# A nanobody against a plant UDP-glycosyltransferase

The target was UDP-glycosyltransferase 74E2-like, from Mesangiospermae.

Target sequence: MLLNCNQVVEWMTKRLPTPLLTIGPAVPSMYLDKRVAGDKDYGLNLFKPDKGSCMNWLDKRAARSVVYVSFGSMAALSAEQIEEIAWGLRRSNTYFLWVLRSDQDDKLPGEFLMETAEKGLIVRWCSQLEVLAREAIGCFITHCGWNSTLEALSTGVAMVGMPQWTDQTTNAKLVMDVWRIGVRARPDDKGIVSREEVERCIVEVMEGERGKQIKKNAIKWKNLAREAVDEGGSSDKNIDGFIAKLVSLKCDCLRK

Starting nanobody (both chains numbered sequentially): QVQLQESGGGLVMTGGSLRLSCAVSGRTIDRLSMAWFRQAPGKEREFVSGMFGRKDATYSADSVKDRFTISRDKTKNTVYLQMNSLKPEDTAVYYCAANENGLIASINDPDLYDYWGQGTQVTVSS

The predicted pose of the binder on its target:
Amino acid sequence: MLLNCNQVVEWMTKRLPTPLLTIGPAVPSMYLDKRVAGDKDYGLNLFKPDKGSCMNWLDKRAARSVVYVSFGSMAALSAEQIEEIAWGLRRSNTYFLWVLRSDQDDKLPGEFLMETAEKGLIVRWCSQLEVLAREAIGCFITHCGWNSTLEALSTGVAMVGMPQWTDQTTNAKLVMDVWRIGVRARPDDKGIVSREEVERCIVEVMEGERGKQIKKNAIKWKNLAREAVDEGGSSDKNIDGFIAKLVSLKCDCLRK
Amino acid sequence: QVQLQESGGGLVMTGGSLRLSCAVSGRTIDRLSMAWFRQAPGKEREFVSGMFGRKDATYSADSVKDRFTISRDKTKNTVYLQMNSLKPEDTAVYYCAANENGLIASINDPDLYDYWGQGTQVTVSS
């Protein structure tokens, strides 16, 4: 599973999305933004390799019980936003794996660490694709960068979108409205996603009837991605067909 | 290379007190998450008390939280476990453990700790 997902993500990254610029007046500016903005966080993971503790910790957790939080290395969340995410995680009473940059981890409240001392793991880096491929992950809170979005699709992980800039807002709309593999967290008047909203999104994705439907849709997209790279006949045509379907759905979403 | 050396164990009567020390070399303790674990004969190693590296926040197992206090002395690069109101069920080998990352939730998981001391015996007599 992990090897196949990595192959799909790399293949898709190489082939997306230059062709949309050639299509004419309906081509959305957000496609151009995705191409320019790319998920730069992917490259930075190579400098601080995982010693295996992330995966060992995840493997002890029940299936779909862990919320994975990562916004990429370029995002600088305010102290207020970090605190709201922290208390949202605490309120949801879930296990969590949270990737925080070295300049942001001092913003965590000490009381949060004490109250979640047995529930979560906070690291500076982990292999995102390997994490998403683990059965333990039930929810991915993300900025919805294009590479992270492709990784979630390829691994069948439901998403909570917290877009920060560029194409991320459009990607979050695709996640929620087109592929229906997640929800978008709503910021307040000051642009902060509250702890109540974080909790609401986690519960909606991980529990109940909507959560079941979201997981069913996520599995569907995972299976389509796997078919694109399957041995014994998987060809550029199959993979091109999958990418064309993604691009077609994205263009239809923007026209609506 | 981080190395940990426990000391301060011994025999003590029920109701008594001991202070365990964990001398740390190779790295400053304010950059490490530190914890005490214990292992009684025939039982698995269990979490006792821990300290988050860059925070002053601590966390202790329910069985000891009102009796044991973890603390540190940065000038001696040493972590302590003050054990009060000792009971026979506290009898165990006590281990000091450290993680390099310094800021870990799940402080109770022994598999998250990279470095371990050799242990010090605490025996609480009736």

Every structure and binding outcome described here was computed rather than measured.

## CDR3 and the surface around target Gly120

Tyr59Leu + Leu103Lys + Ile104Leu + Ser106Leu in the binder greatly weakened predicted binding. In the template (the best design so far, here the start), Ser106 hydrogen-bonded to target Trp57 and to the backbone of Ala117 and Gly120, while Tyr59 bonded to target Glu118. Both hydroxyls were removed, but the mutant could not be placed reliably, so its contacts offered no explanation.

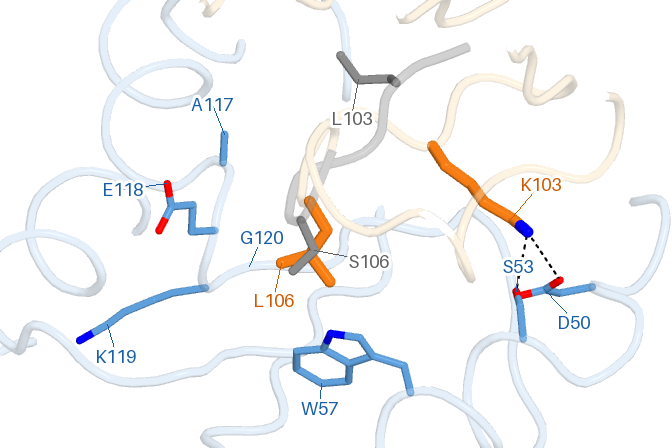
Ser106Leu and Leu103Lys near target Trp57 and Ala117–Gly120, with old side chains gray, new ones orange and target residues blue. The close-ups each come from a single predicted structure, whose polar contacts are dashed; the discussion ignores those that don't recur across predictions.

With Arg54Gln + Leu103Trp + Ala105His + Leu112Val, the modelled binder appeared to bind less tightly. Trp103 gained a hydrogen bond to target Asp105, and His105 reached target Phe96, Leu113 and Thr116. However, Gln54 gave up a salt bridge to Asp105 and the shorter Val112 left target Leu121, losses that may have outweighed the gains.

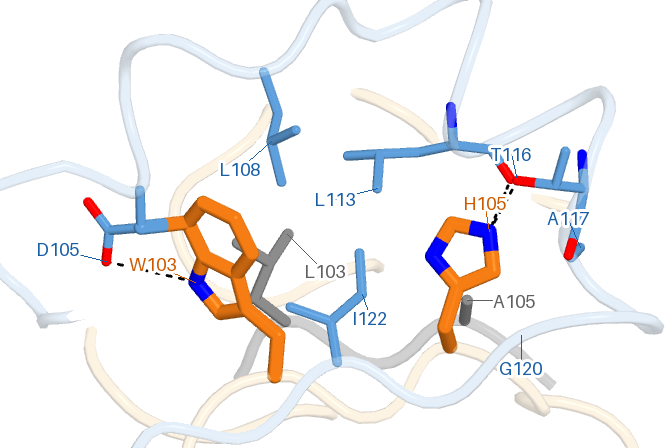
Ala105His and Leu103Trp with target Asp105, Leu113, Thr116 and Ile122.

When Leu103Val + Ala105Ser + Ser106Asp + Asn108Gly was made, the binder was predicted to bind far worse. No dependable pose emerged. The template's Asn108 had hydrogen-bonded to target Glu118, which a glycine cannot do through a side chain, and an aspartate at 106 would plausibly have been unwelcome among backbone carbonyls.

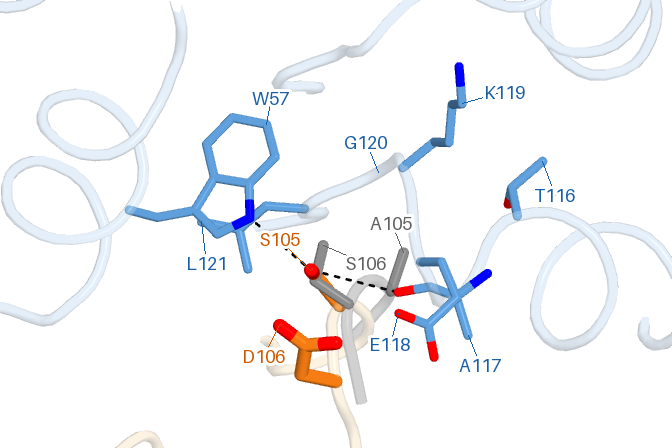
Ala105Ser and Ser106Asp near target Trp57 and Thr116–Leu121.

With Ala105Lys + Ser106Val, predicted recognition deteriorated sharply. Lys105 bonded to the target backbone at Thr116 and Gly120, but Val106 kept none of the serine's contacts. The pose shifted, and CDR2 lost packing against target Gly110, Leu113 and Met114.

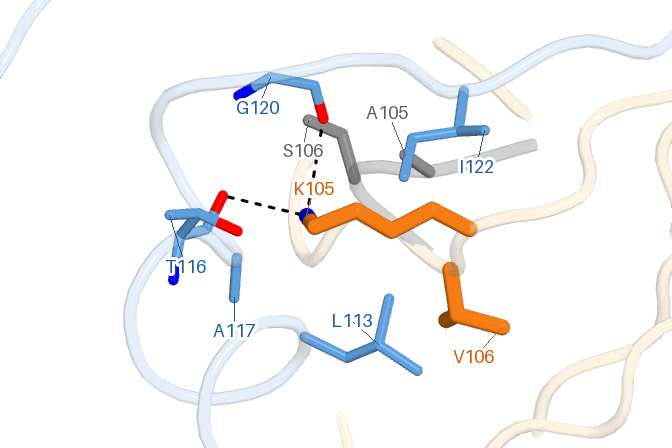
Ala105Lys and Ser106Val near target Leu113, Thr116, Gly120 and Ile122, with the old binder laid onto the new pose.

## CDR2, CDR3 and the target's Leu113 face

The Lys55Tyr + Ala105Val mutant seemed, in the prediction, to bind more strongly, and became the template. Tyr55 traded the lysine's backbone hydrogen bonds for one to target Asp105 and packed against target Leu108 and Leu113. Val105 extended the alanine's packing to target Phe96 and Thr116, and new backbone bonds joined CDR3 to target Glu118, Gly120 and Ile122, although those to Ala117 were lost. Fuller coverage of this largely nonpolar surface probably helped, but neither mutation was tested alone.

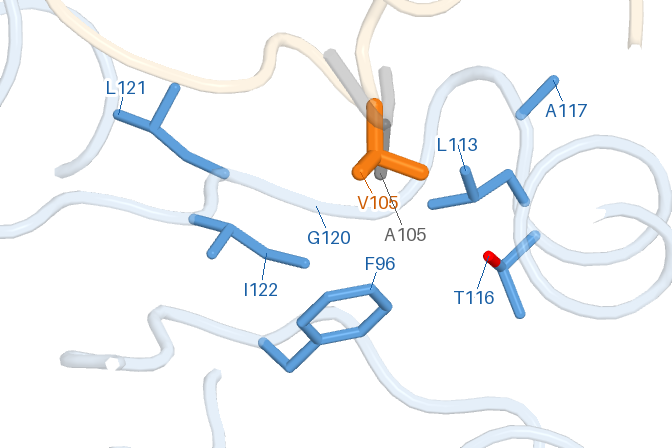
Ala105Val among target Phe96, Leu113, Thr116, Gly120 and Ile122.

With Arg54Gly + Asn101Gly, computed affinity stayed about where it was, and the template was kept. Arg54, by now salt-bridged to target Asp106, lost that contact, while Asn101 had only grazed target Lys48 and Arg124. The bridge apparently contributed little in this setting.

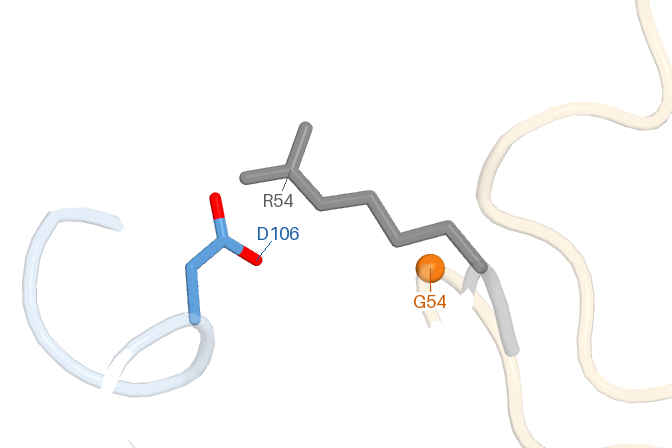
Arg54Gly beside target Asp106.

Thr58Val + Asn108Ala weakened predicted binding. Binder position 58 brushed target Met114 both before and after. Ala108 still touched target Glu118 but could not hydrogen-bond to it, and binder Leu112 slipped off target Leu121, suggesting that the amide had helped to seat CDR3.

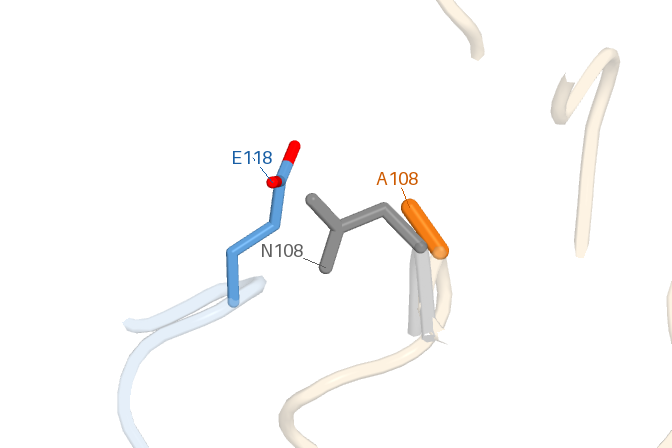
Asn108Ala beside target Glu118.

With Phe52Trp + Asn101Arg + Gly102Asn, the modelled binder appeared to bind more tightly, and all three mutations were carried forward. Trp52 laid a larger ring on the same target residues, Leu113, Met114 and Ala117, while Arg101 made only glancing contacts. Asn102 added a hydrogen bond to target Asp50 and packing on Val123, where glycine had scarcely touched the target. Either the larger ring or the new polar contact could have accounted for the gain.

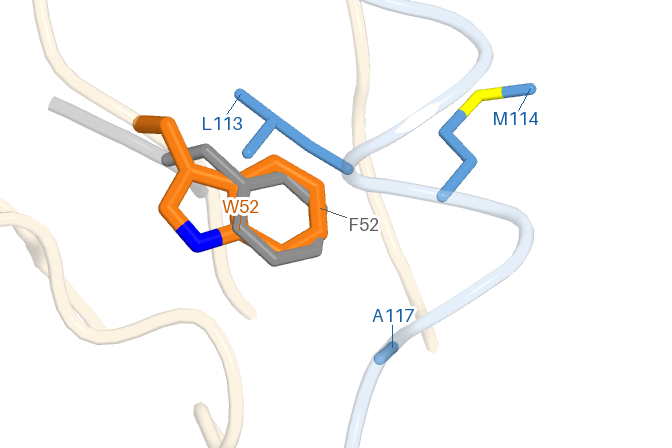
Phe52Trp against target Leu113, Met114 and Ala117.

## Around target Trp57 and Asp105

When Arg31Asn + Thr58Leu + Ser106Tyr was made, the binder was expected to bind far worse. Binder positions 31 and 58 made little or no contact in either form. Tyr106 packed on target Trp57, Tyr95, Glu118 and Lys119 but lost the serine's side-chain hydrogen bonds, for which bulk was probably a poor substitute.

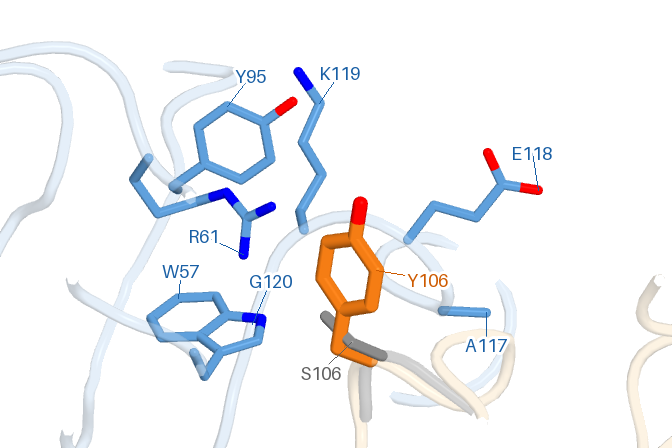
Ser106Tyr among target Trp57, Tyr95, Glu118 and Lys119.

With Arg31Asn + Leu112Ser, predicted recognition again deteriorated severely. Leu112 had covered target Ser53, Trp57 and Leu121, whereas the small, polar serine held no lasting contact. Lost hydrophobic packing was a likely cause, although Arg31Asn, shared with the previous mutant, could not be cleared.

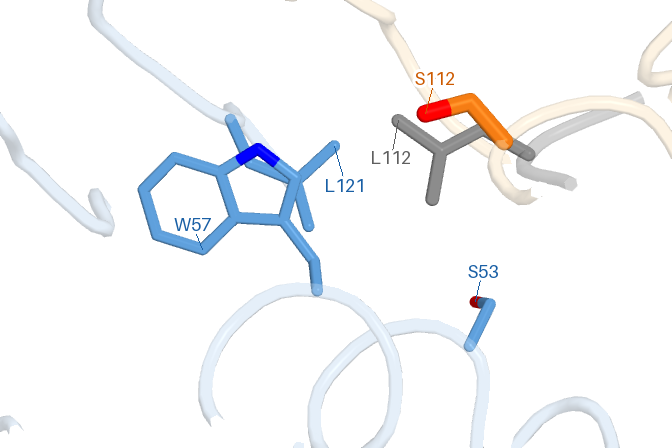
Leu112Ser near target Ser53, Trp57 and Leu121.

The Arg54Gly + Tyr55Lys + Asn102Gly mutant seemed to bind less strongly than the template in the model. Lys55 bonded to the target backbone but lost the tyrosine's packing on target Leu108, and Gly102 let go of target Asp50 and Val123. Gly54 also lost its contacts, but it had been tolerated earlier, so the two reversions were the likelier cause.

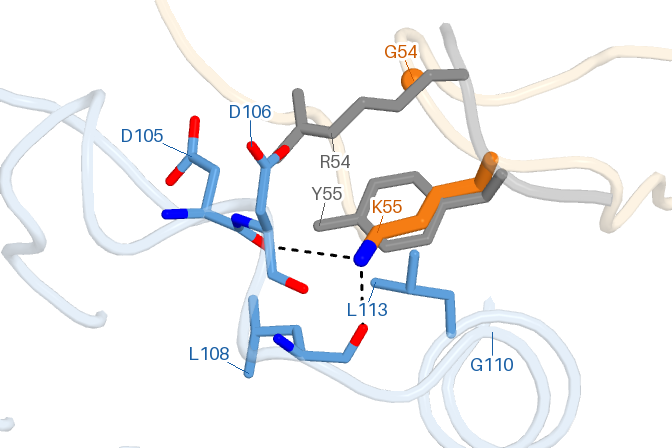
Tyr55Lys and Arg54Gly near target Asp105, Asp106, Leu108 and Leu113.

With Arg101Tyr + Ser106Tyr + Asn108Tyr, computed affinity fell steeply. Tyr101 gained contact with target Arg124, but Tyr106 and Tyr108 merely packed where smaller side chains had hydrogen-bonded to target Trp57 and Glu118. Binder Tyr59 also lost its packing on Glu118, as though the rings had crowded the site.

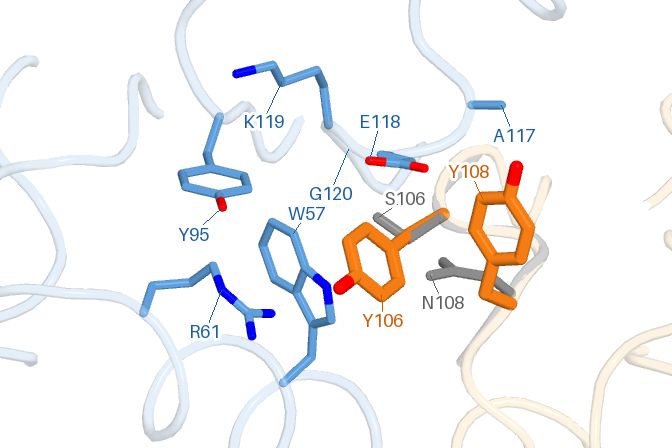
Ser106Tyr and Asn108Tyr around target Trp57, Glu118 and Lys119.

Arg31Phe + Tyr55Leu + Asn102Lys greatly weakened predicted binding. Phe31, like the arginine, found no steady partner. Leu55 kept target Leu113 but lost Leu108 and the Asp105 backbone, and Lys102 abandoned target Asp50 and Val123. A positive charge was apparently no replacement for the short amide, even near an aspartate.

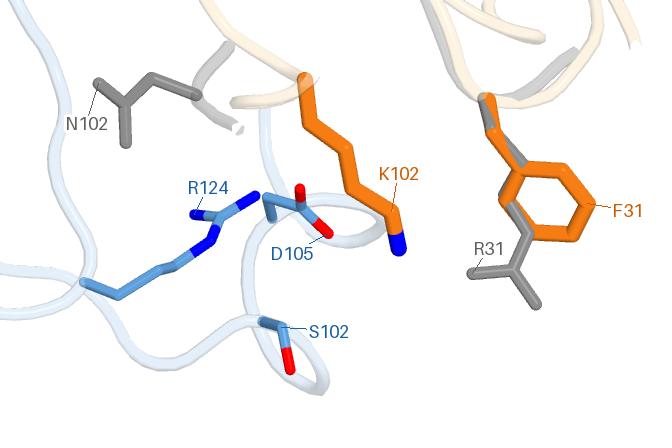
Asn102Lys and Arg31Phe near target Ser102, Asp105 and Arg124, with the old binder laid onto the new pose.

## The target's aspartate pair and the center of CDR3

With Arg54Lys + Ile107Leu, the modelled binder appeared to bind less tightly. The salt bridge from binder position 54 moved from target Asp105 to Asp106, and position 107 lost a faint touch on target Glu118. These small changes did not readily explain the result, particularly as glycine had been tolerated at 54.

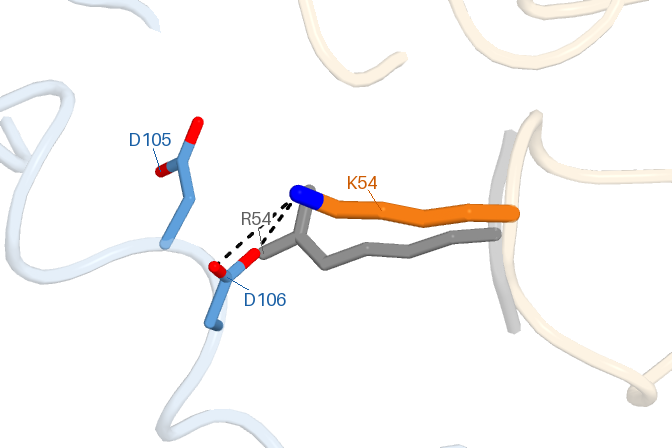
Arg54Lys beside target Asp105 and Asp106.

When Gly53Leu + Arg54Phe + Ile104Leu + Asp114Asn was made, the binder was predicted to bind better, and this mutant became the template. Phe54 packed on target Asp106 without a salt bridge, while the other three positions made little or no contact before or after. Binder Arg31 in CDR1 now bridged both target Asp105 and Asp106 and bonded to the Ser102 backbone. Removing Arg54 may have freed the acidic pair for Arg31, though no mutation could be credited alone.

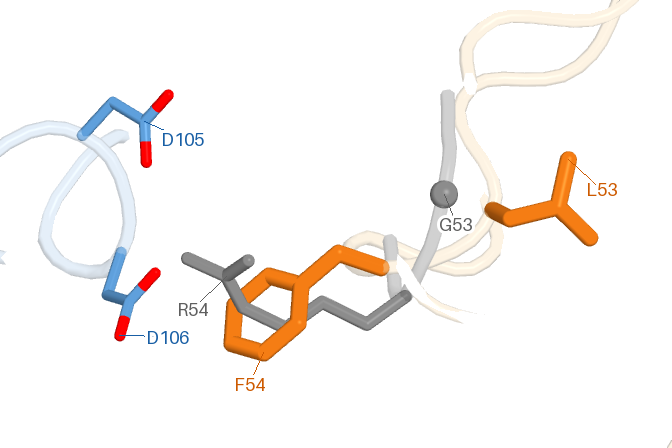
Arg54Phe and Gly53Leu near target Asp105 and Asp106.

With Asn102Tyr + Leu103Glu + Val105Asn + Ser106Tyr, predicted recognition deteriorated sharply. Tyr102 left target Asp50 for Asp105, Glu103 brought a like charge close to that same aspartate, and Asn105 lost packing on target Phe96 and Thr116. Tyr106 again forfeited the serine's hydrogen bonds. Any of these could have contributed.

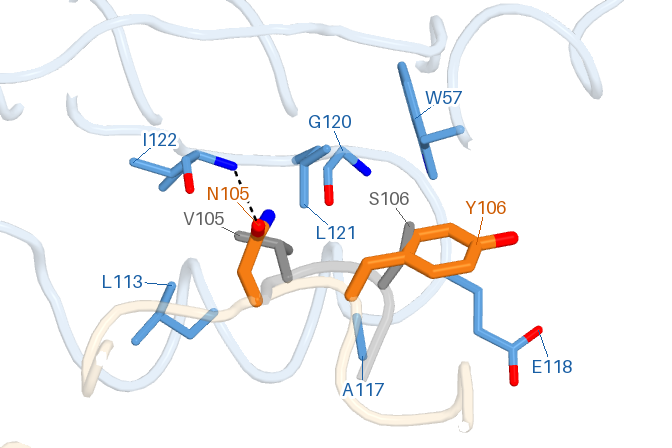
Val105Asn and Ser106Tyr near target Trp57, Leu113, Gly120 and Ile122.

The Ser106Gly + Asp109Glu mutant seemed, by computation, to bind far less strongly. Gly106 retained only a backbone bond to target Gly120, and the longer Glu109 rested on target Trp57 instead of bridging Lys60. The result suggested that small size at 106, or negative charge at 109, was not sufficient in itself.

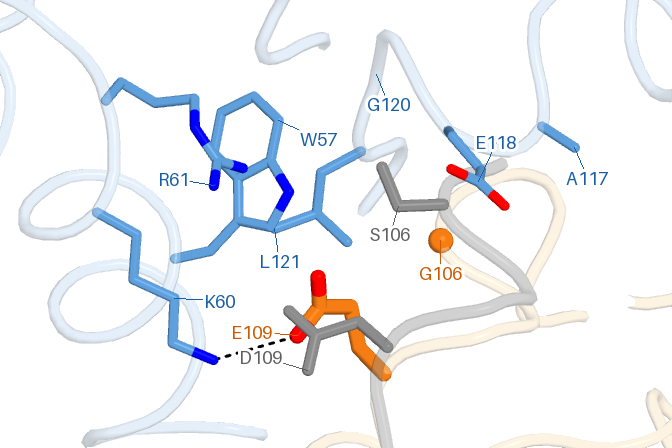
Ser106Gly and Asp109Glu near target Trp57, Lys60 and Gly120.

## The assembled interface

The best design combined Lys55Tyr + Ala105Val, Phe52Trp + Asn101Arg + Gly102Asn and Gly53Leu + Arg54Phe + Ile104Leu + Asp114Asn. It was predicted to bind far better than the start, with a confidently modelled interface.

Final sequence: QVQLQESGGGLVMTGGSLRLSCAVSGRTIDRLSMAWFRQAPGKEREFVSGMWLFYDATYSADSVKDRFTISRDKTKNTVYLQMNSLKPEDTAVYYCAANERNLLVSINDPDLYNYWGQGTQVTVSS

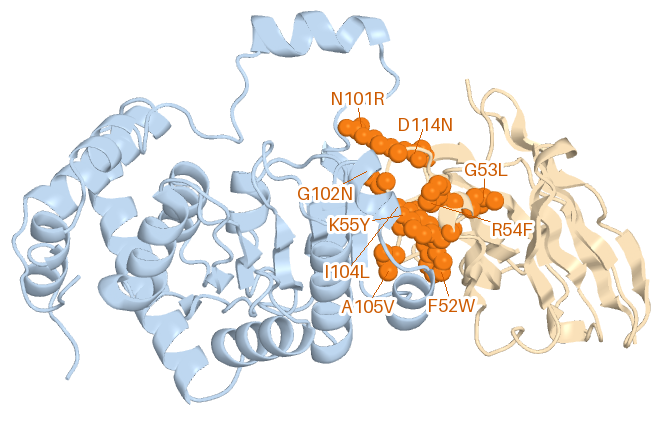
The final complex, with the target pale blue, the binder pale orange and side chains that differ from the start as orange spheres.

The predictions favored a CDR3 that hydrogen-bonded to the target backbone from Glu118 to Arg124. At its center, binder Ser106 offered a compact hydroxyl to target Trp57 and the nearby backbone. Every mutant replacing it fared far worse, though each carried other mutations too.

Nonpolar side chains were favored at binder Leu103 and Val105 against target Leu113 and Ile122, and at Leu112 against target Trp57 and Leu121. In CDR2, aromatic Trp52 and Tyr55 covered the target's Leu113 face.

Around this core, the predictions favored short amides at binder 102 and 108 for target Asp50 and Glu118, with Tyr59 also bonding to Glu118. Binder Asp109 and Asp111 paired with target Lys60, and Arg31 with target Asp105 and Asp106, while position 54 needed no charge. They argued against replacing Ser106, shrinking Leu112, exchanging the amides for bulkier or non-bonding side chains, and placing an acid beside target Asp105.